# Interface mutations in a minibinder against 3-demethoxyubiquinol 3-hydroxylase

The starting design was a 66-residue minibinder that laid two helices against a largely hydrophobic, helical surface of 3-demethoxyubiquinol 3-hydroxylase from Alphaproteobacteria. All structures and effects described here were predicted by computation, and none was checked by experiment.

Target sequence: MDFKERTLNKERIEEIIRVDHAGEHGATAIYKGTLDILNLYGDEETKRIIKEMAEGEKKHVNEFNKLIKDRSIRPTALLPFWKITGYSLGALSAIYGKQAIMACTEAVEEVIDKHYSNQIEELEESGFEKDLLESIKEFHAEEVEHETIARQEGGEASPFISFFKDVVRFGCRGAIKISEKI

Starting binder: MSEAKKAMIRILIVLILIYKETIEESSEQLKHAGGDWGDFHREMIKDSKVDLANTQAELAAVKASN

Predicted structure:
């Protein structure tokens, strides 16, 4: 057994849990910001769709909160910025209506989809952490479902909406990369 | 009410909600943070409180206008 691989795997597992913890809190904050505005001005069908997705995220957040605590993993120092930025993004998207809300959701879920896919591949190759792998597989499938719903509900993207999705994707990828280490 | 005025009111309300969320989150962090991170959160709360008060005043002025 290669002890160097086990040491690297432990540090890498903590990075995986740290970034996924931040991402799930960020996604929850996006939904909270969106729902706070939809409760004031939004249509009931959009509110229902987003509320169902937000309820689904509670399981993900609770699992990663538990992993952070149980394994004594340091949460990212950037967690409050994820929450504040996520809330702001969700609330601002909601001003522009259903298409912007669904575009924001789709862009975020697309990044999460790829992110979780890469982690699943990495964990399967390692052979360790079977319980974590199964949790991430379950959460990945649920995030893909959210991505699909957002794409369907968002409809055909205007050039402005397409640019907005690009900005969201870029920001999420950068935040994920930084939050693995910090 | 004009569409421009309605849009302005919505933006101001969103900003108010964002400042309140920021104050809440940074106040929670302050319970556990010290040193440079504690200083950062104290400054964030201070600045957000000023911005909140200014934005609330602007919202009231916009609502009072015709």
């Amino acid at each position: 057994m290669d002890f160097k691989e086990r040491t690297l795997n432990k540090e890498r597992i903590e990075e995986i849990i740290r970034v996924d913890h931040a991402g799930e809190h960020g996604a929850t904050a996006i939904y909270k910001g969106t729902l706070d505005i939809l409760n004031l001005y939004g249509d009931e069908e959009t509110k229902r769709i987003i509320k169902e997705m937000a309820e689904g995220e509670k399981k993900h957040v609770n699992e990663f909160n538990k992993l952070i605590k149980d394994r004594s993993i340091r949460p990212t120092a950037l967690l409050p910025f994820w929450k504040i930025t996520g809330y702001s993004l969700g609330a601002l998207s909601a001003i522009y209506g259903k298409q912007a809300i669904m575009a924001c959701t789709e862009a975020v879920e697309e990044v999460i989809d790829k992110h979780y896919s890469n982690q699943i591949e990495e964990l399967e190759e390692s052979g360790f952490e079977k319980d974590l792998l199964e949790s991430i597989k379950e959460f990945h499938a649920e995030e893909v479902e959210h991505e699909t719903i957002a794409r369907q509900e968002g409809g055909e993207a205007s050039p402005f909406i397409s640019f907005f999705k690009d900005v969201v994707r870029f920001g999420c990828r950068g935040a994920i990369k930084i939050s693995e280490k910090i | 009410m004009s569409e421009a005025k309605k849009a302005m009111i919505r933006i101001l309300i969103v900003l108010i909600l964002i400042y309140k969320e920021t104050i809440e989150e940074s106040s929670e962090q302050l319970k556990h943070a010290g040193g440079d991170w504690g200083d950062f959160h104290r400054e964030m709360i201070k600045d957000s409180k000023v911005d909140l008060a200014n934005t609330q005043a602007e919202l009231a002025a916009v609502k009072a206008s015709n």

Along binder helix 1, Arg10 met target Tyr41, while Val14, Leu17, Ile18 and Thr22 covered a strip including target Ile37, Ile84, Tyr87 and Ile95. Binder Glu21 and Glu25 formed salt bridges with target Lys32 and Lys83, respectively. Binder Gln29, together with Trp37, Phe40 and His41 from helix 2, gathered around target Pro80 and Phe81. All mutations below are in the binder.

## Round 1: p.Glu25Asp + p.Phe40Asp

Predicted affinity decreased with p.Glu25Asp + p.Phe40Asp, so the starting design remained the reference, meaning the best design so far. The variant had no reliable pose. Shortening residue 25 may have strained its pairing with target Lys83, and a carboxylate was probably a poor substitute for the ring resting on target Phe81.

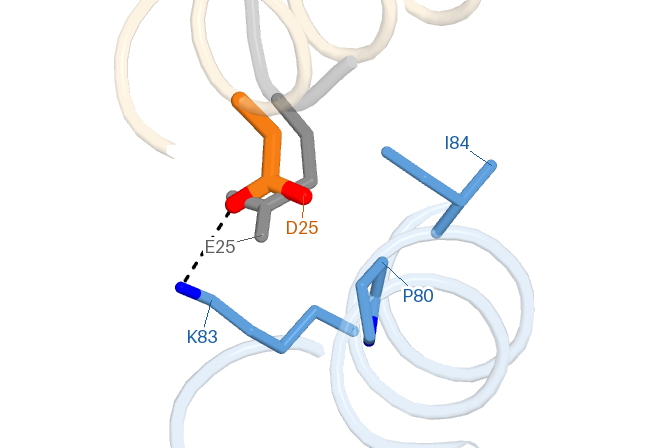
The p.Glu25Asp site with target Pro80, Lys83 and Ile84, showing the old side chain in gray, the new in orange and target residues in blue. Throughout, dashed lines are the polar contacts of just the one model drawn; only those that persist from model to model count as bonds in the text.

## Round 2: p.Glu21Tyr

The p.Glu21Tyr mutation was predicted to improve binding greatly and entered the reference. Glutamate had paired with target Lys32 and touched Tyr87. Tyrosine gave up the salt bridge but packed against target Lys32, Lys83, Ile84 and Tyr87. Lysines have long hydrocarbon stems, so this site probably offered an aromatic ring more nonpolar surface than its charges suggested.

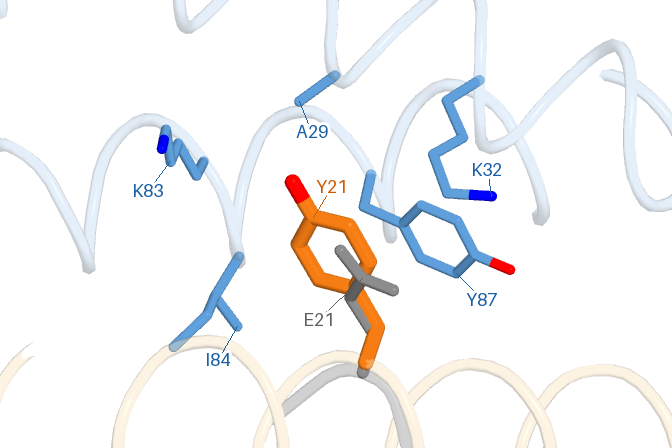
The p.Glu21Tyr site among target Lys32, Lys83, Ile84 and Tyr87.

## Round 3: p.Tyr21Lys + p.Glu25Val

A much weaker binder was expected from p.Tyr21Lys + p.Glu25Val, and the reference stood. The variant could not be placed with confidence. Plausibly, trading the ring for a positive charge near target Lys32 and Lys83 caused repulsion, while valine could not sustain the salt bridge to Lys83.

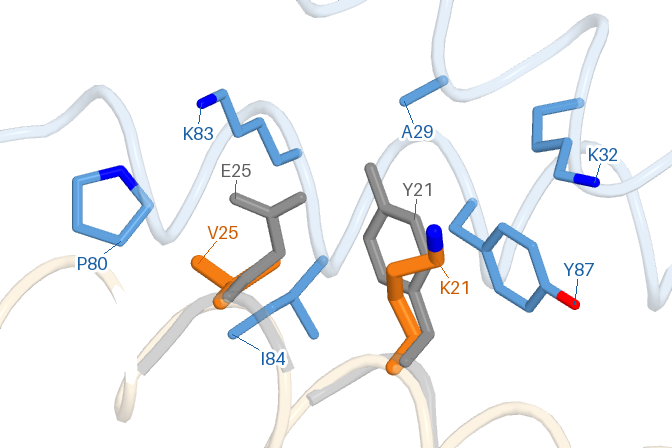
The p.Tyr21Lys + p.Glu25Val sites with target Lys32, Lys83, Ile84 and Tyr87.

## Round 4: p.Ile11Leu + p.Val14Ala

With p.Ile11Leu + p.Val14Ala, predicted affinity increased, and both were carried forward. Leucine settled against target Ile95, which isoleucine had only grazed, whereas alanine gave up most of valine's contact with target Ile37, Ala91, Leu92 and Ile95. Binder Arg10 also reached target Ile95, and binder Leu17 reached target Asp36 and Ile37. The smaller residue may have let the helix resettle, but neither mutation was tested alone.

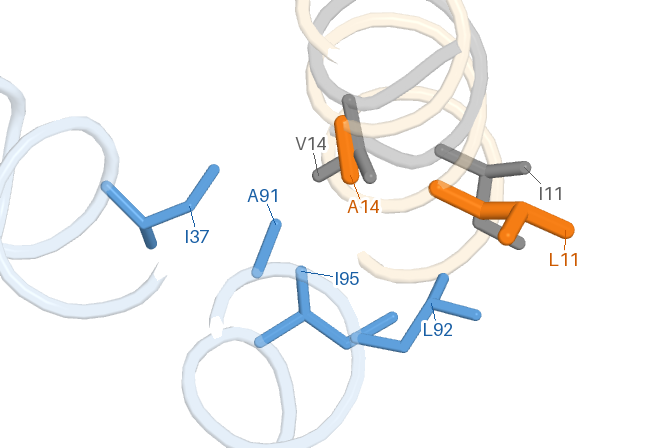
The p.Ile11Leu + p.Val14Ala sites facing target Ile37, Ala91, Leu92 and Ile95.

## Round 5: p.Tyr21Val

Predicted affinity decreased sharply with p.Tyr21Val, which was dropped. Valine kept contact with target Tyr87 but lost Lys32, Lys83 and Ile84, and binder Leu17 left target Asp36 and Ile37. Hydrophobicity alone seemed insufficient without the ring's reach.

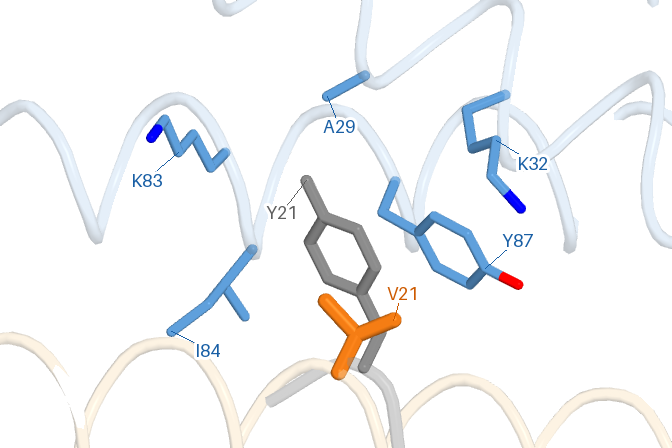
The p.Tyr21Val site beside target Lys32, Lys83, Ile84 and Tyr87.

## Round 6: p.Leu11Tyr + p.Tyr21Val

Combining p.Leu11Tyr + p.Tyr21Val was predicted to impair binding severely, so neither was kept. Binder Tyr11 added target Leu92 to the existing Ile95 contact, but binder Val21 again reached only target Tyr87. Given round 5, the missing ring at position 21 was the likely cause.

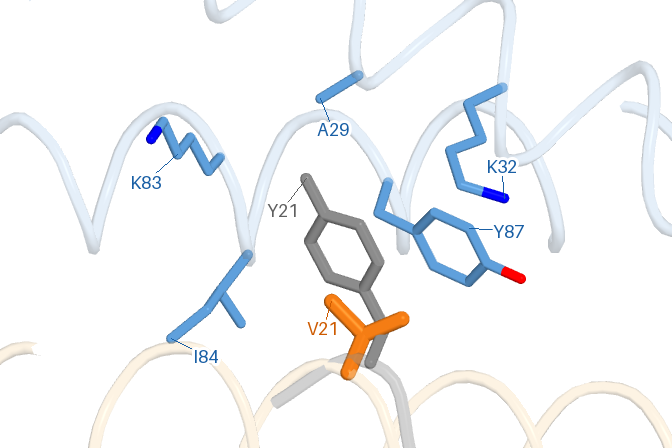
The p.Tyr21Val site in the double mutant, with target Lys32, Lys83, Ile84 and Tyr87.

## Round 7: p.Thr22Met + p.Glu25Asp

The p.Thr22Met + p.Glu25Asp variant was expected to be a far weaker binder and was set aside. Methionine pressed on target Ile84, which threonine only brushed in the reference. Aspartate retained the salt bridge to target Lys83 but stopped packing against it and Ile84. Binder Ile18, Tyr21 and Gln29 also lost target Ala91, Ile84 and Pro80, respectively, suggesting a disturbance along the helix.

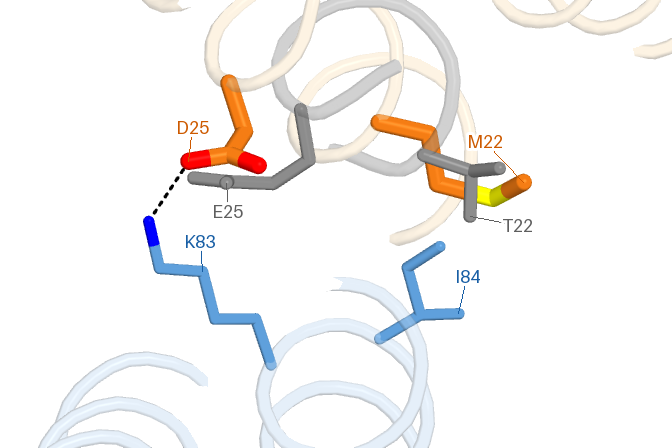
The p.Thr22Met + p.Glu25Asp sites near target Lys83 and Ile84.

## Round 8: p.Arg10Met + p.Glu25Gln

A large decrease in predicted affinity followed p.Arg10Met + p.Glu25Gln, leaving the reference unchanged. Methionine preserved arginine's contacts with target Tyr41 and Ile95. Glutamine still lay against target Lys83 and Ile84 but, being neutral, formed no salt bridge. That loss was a plausible cause, although the arginine's charge disappeared too, and binder Leu17 lost target Asp36 and Ile37.

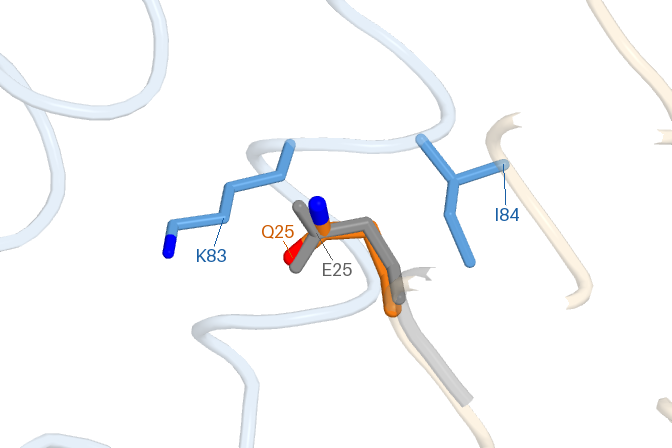
The p.Glu25Gln site with target Lys83 and Ile84.

## Round 9: p.Glu25Asp

On its own, p.Glu25Asp was predicted to impair binding and was not retained. Aspartate kept the salt bridge and the contact with target Ile84, and added target Pro80, but no longer packed along target Lys83. Glutamate's extra methylene apparently allowed charge pairing and packing on that lysine at once.

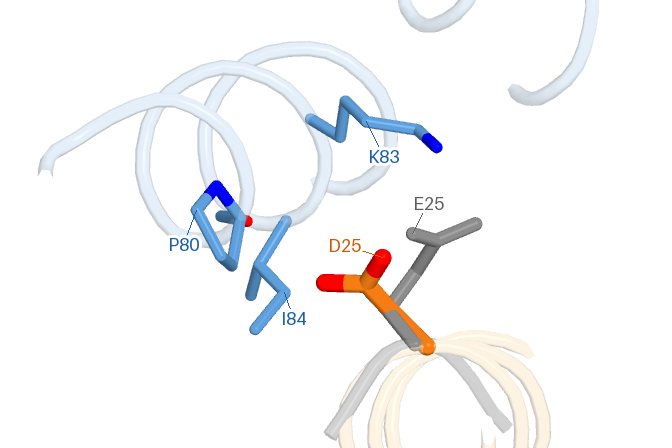
The p.Glu25Asp site beside target Pro80, Lys83 and Ile84.

## Round 10: p.Ile13Leu + p.Leu17Trp

Predicted affinity decreased steeply for p.Ile13Leu + p.Leu17Trp, and both were discarded. In the reference, Ile13 had skimmed target Leu40, while Leu17 fitted among target Asp36, Ile37 and Tyr87. Tryptophan may have been too bulky there, but no dependable pose emerged to confirm it.

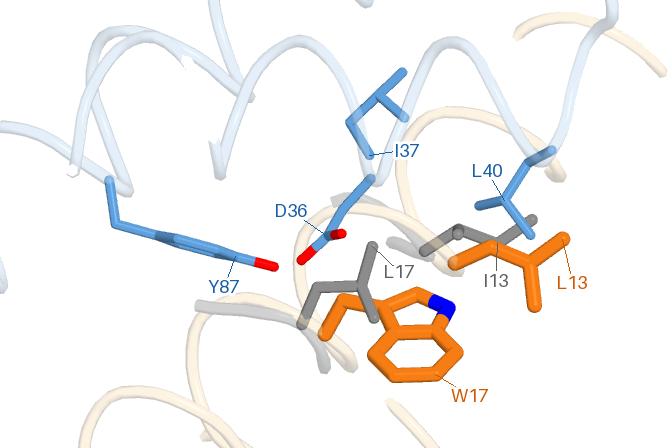
The p.Ile13Leu + p.Leu17Trp sites with target Asp36, Ile37, Leu40 and Tyr87.

## Round 11: p.Met8Arg + p.Ile13Val

The p.Met8Arg + p.Ile13Val variant was expected to be a stronger binder and became the reference. Residue 13 exchanged a marginal contact with target Leu40 for packing against Tyr41, although binder Leu17 lost target Ile37. Residue 8 had no persistent target contact before or after, but an indirect contribution from arginine could not be excluded.

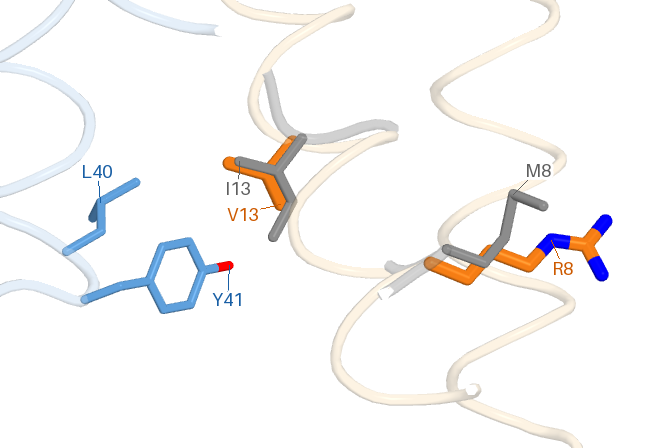
The p.Met8Arg + p.Ile13Val sites, shown with target Leu40 and Tyr41.

## Round 12: p.Thr22Tyr

Introducing p.Thr22Tyr decreased predicted affinity, so threonine stayed. Both side chains rested on target Ile84, and the contacts did not explain the difference.

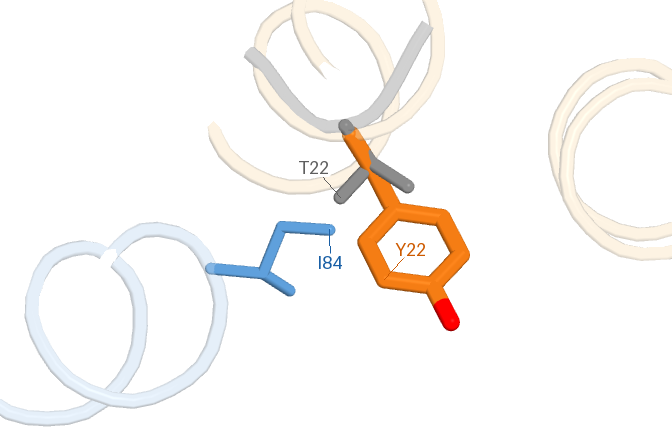
The p.Thr22Tyr site next to target Ile84.

## Round 13: p.Gln29Ala + p.Phe40Ala

Together, p.Gln29Ala + p.Phe40Ala were predicted to improve binding, and both joined the reference. Binder Ala29 kept glutamine's contact with target Pro80. Binder Ala40 largely relinquished target Phe81, while binder Trp37 gained target Leu78. Removing bulk may have given the tryptophan room, and alanine also favors helices, but the two mutations' effects were not separated.

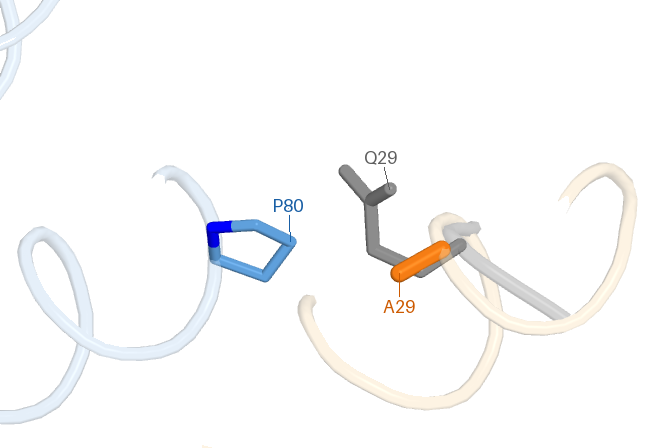
The p.Gln29Ala site beside target Pro80.

## Round 14: p.Ala14Arg + p.Met44Tyr

Much weaker binding was predicted for p.Ala14Arg + p.Met44Tyr, and the reference held. The variant's pose was uncertain. Arginine would have pushed a long, charged chain toward target Ile37, Leu92 and Ile95, a likely mismatch, while tyrosine may have disrupted methionine's fit against target Phe81.

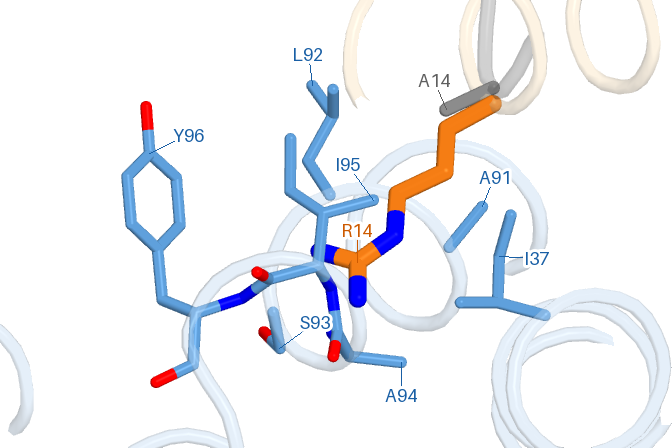
The p.Ala14Arg site, with the variant laid onto the earlier design's pose, near target Ile37, Ala91, Leu92 and Ile95.

## Round 15: p.Val13Thr + p.Met44Leu

Predicted affinity was essentially unchanged by p.Val13Thr + p.Met44Leu, so neither was adopted. Threonine, similar in shape to valine, kept the packing on target Tyr41 and added a hydrogen bond to it. Leucine replaced methionine against target Phe81. The new bond may only have repaid the cost of stripping water from the hydroxyl.

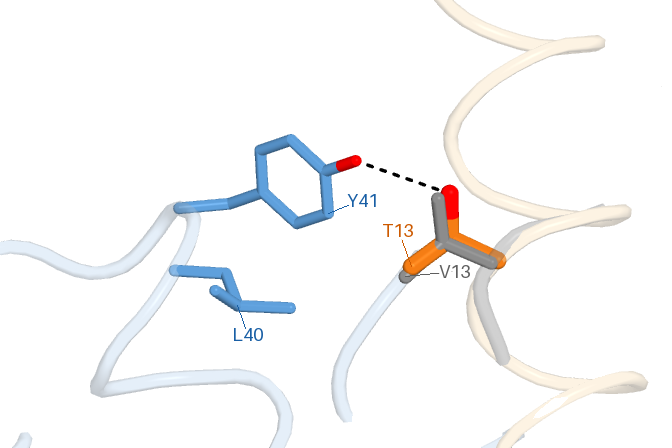
The p.Val13Thr site with target Leu40 and Tyr41.

## Round 16: p.Met44Val

The p.Met44Val variant was expected to bind about as well as the reference, which was retained. Valine only grazed target Phe81, suggesting that methionine's fuller contact had contributed little.

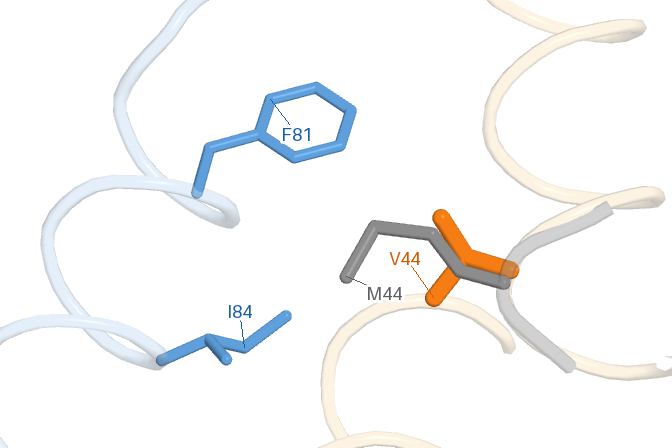
The p.Met44Val site near target Phe81 and Ile84.

## The best design and what the target favored

The best design carried p.Met8Arg + p.Ile11Leu + p.Ile13Val + p.Val14Ala + p.Glu21Tyr + p.Gln29Ala + p.Phe40Ala. It had a confidently modelled interface and was expected to be a far stronger binder than the start.

Final binder: MSEAKKARIRLLVALILIYKYTIEESSEALKHAGGDWGDAHREMIKDSKVDLANTQAELAAVKASN

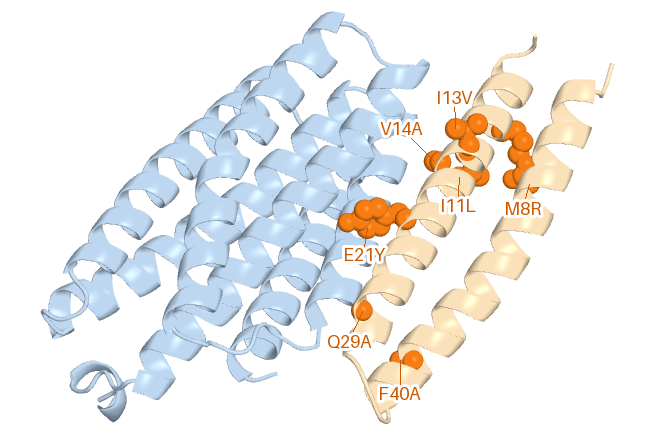
The whole final complex, with the target pale blue, the binder pale orange and side chains differing from the start as orange spheres.

The predictions most clearly favored tyrosine at binder position 21, spanning target Lys32, Lys83, Ile84 and Tyr87, and glutamate at 25, with both the charge and the length for target Lys83. Binder Arg10, Leu11, Val13, Leu17 and Ile18 extended the packing along helix 1, while Trp37 and His41 covered the patch around target Phe81. Alanine was favored at binder positions 14, 29 and 40, though only in paired mutations, and position 44 tolerated other aliphatic residues.

The predictions disfavored valine at binder position 21, aspartate at 25 and tyrosine at 22. Less directly, paired mutations argued against lysine at 21, a neutral residue at 25, tryptophan at 17, and charges facing hydrophobic surface at 14 or 40.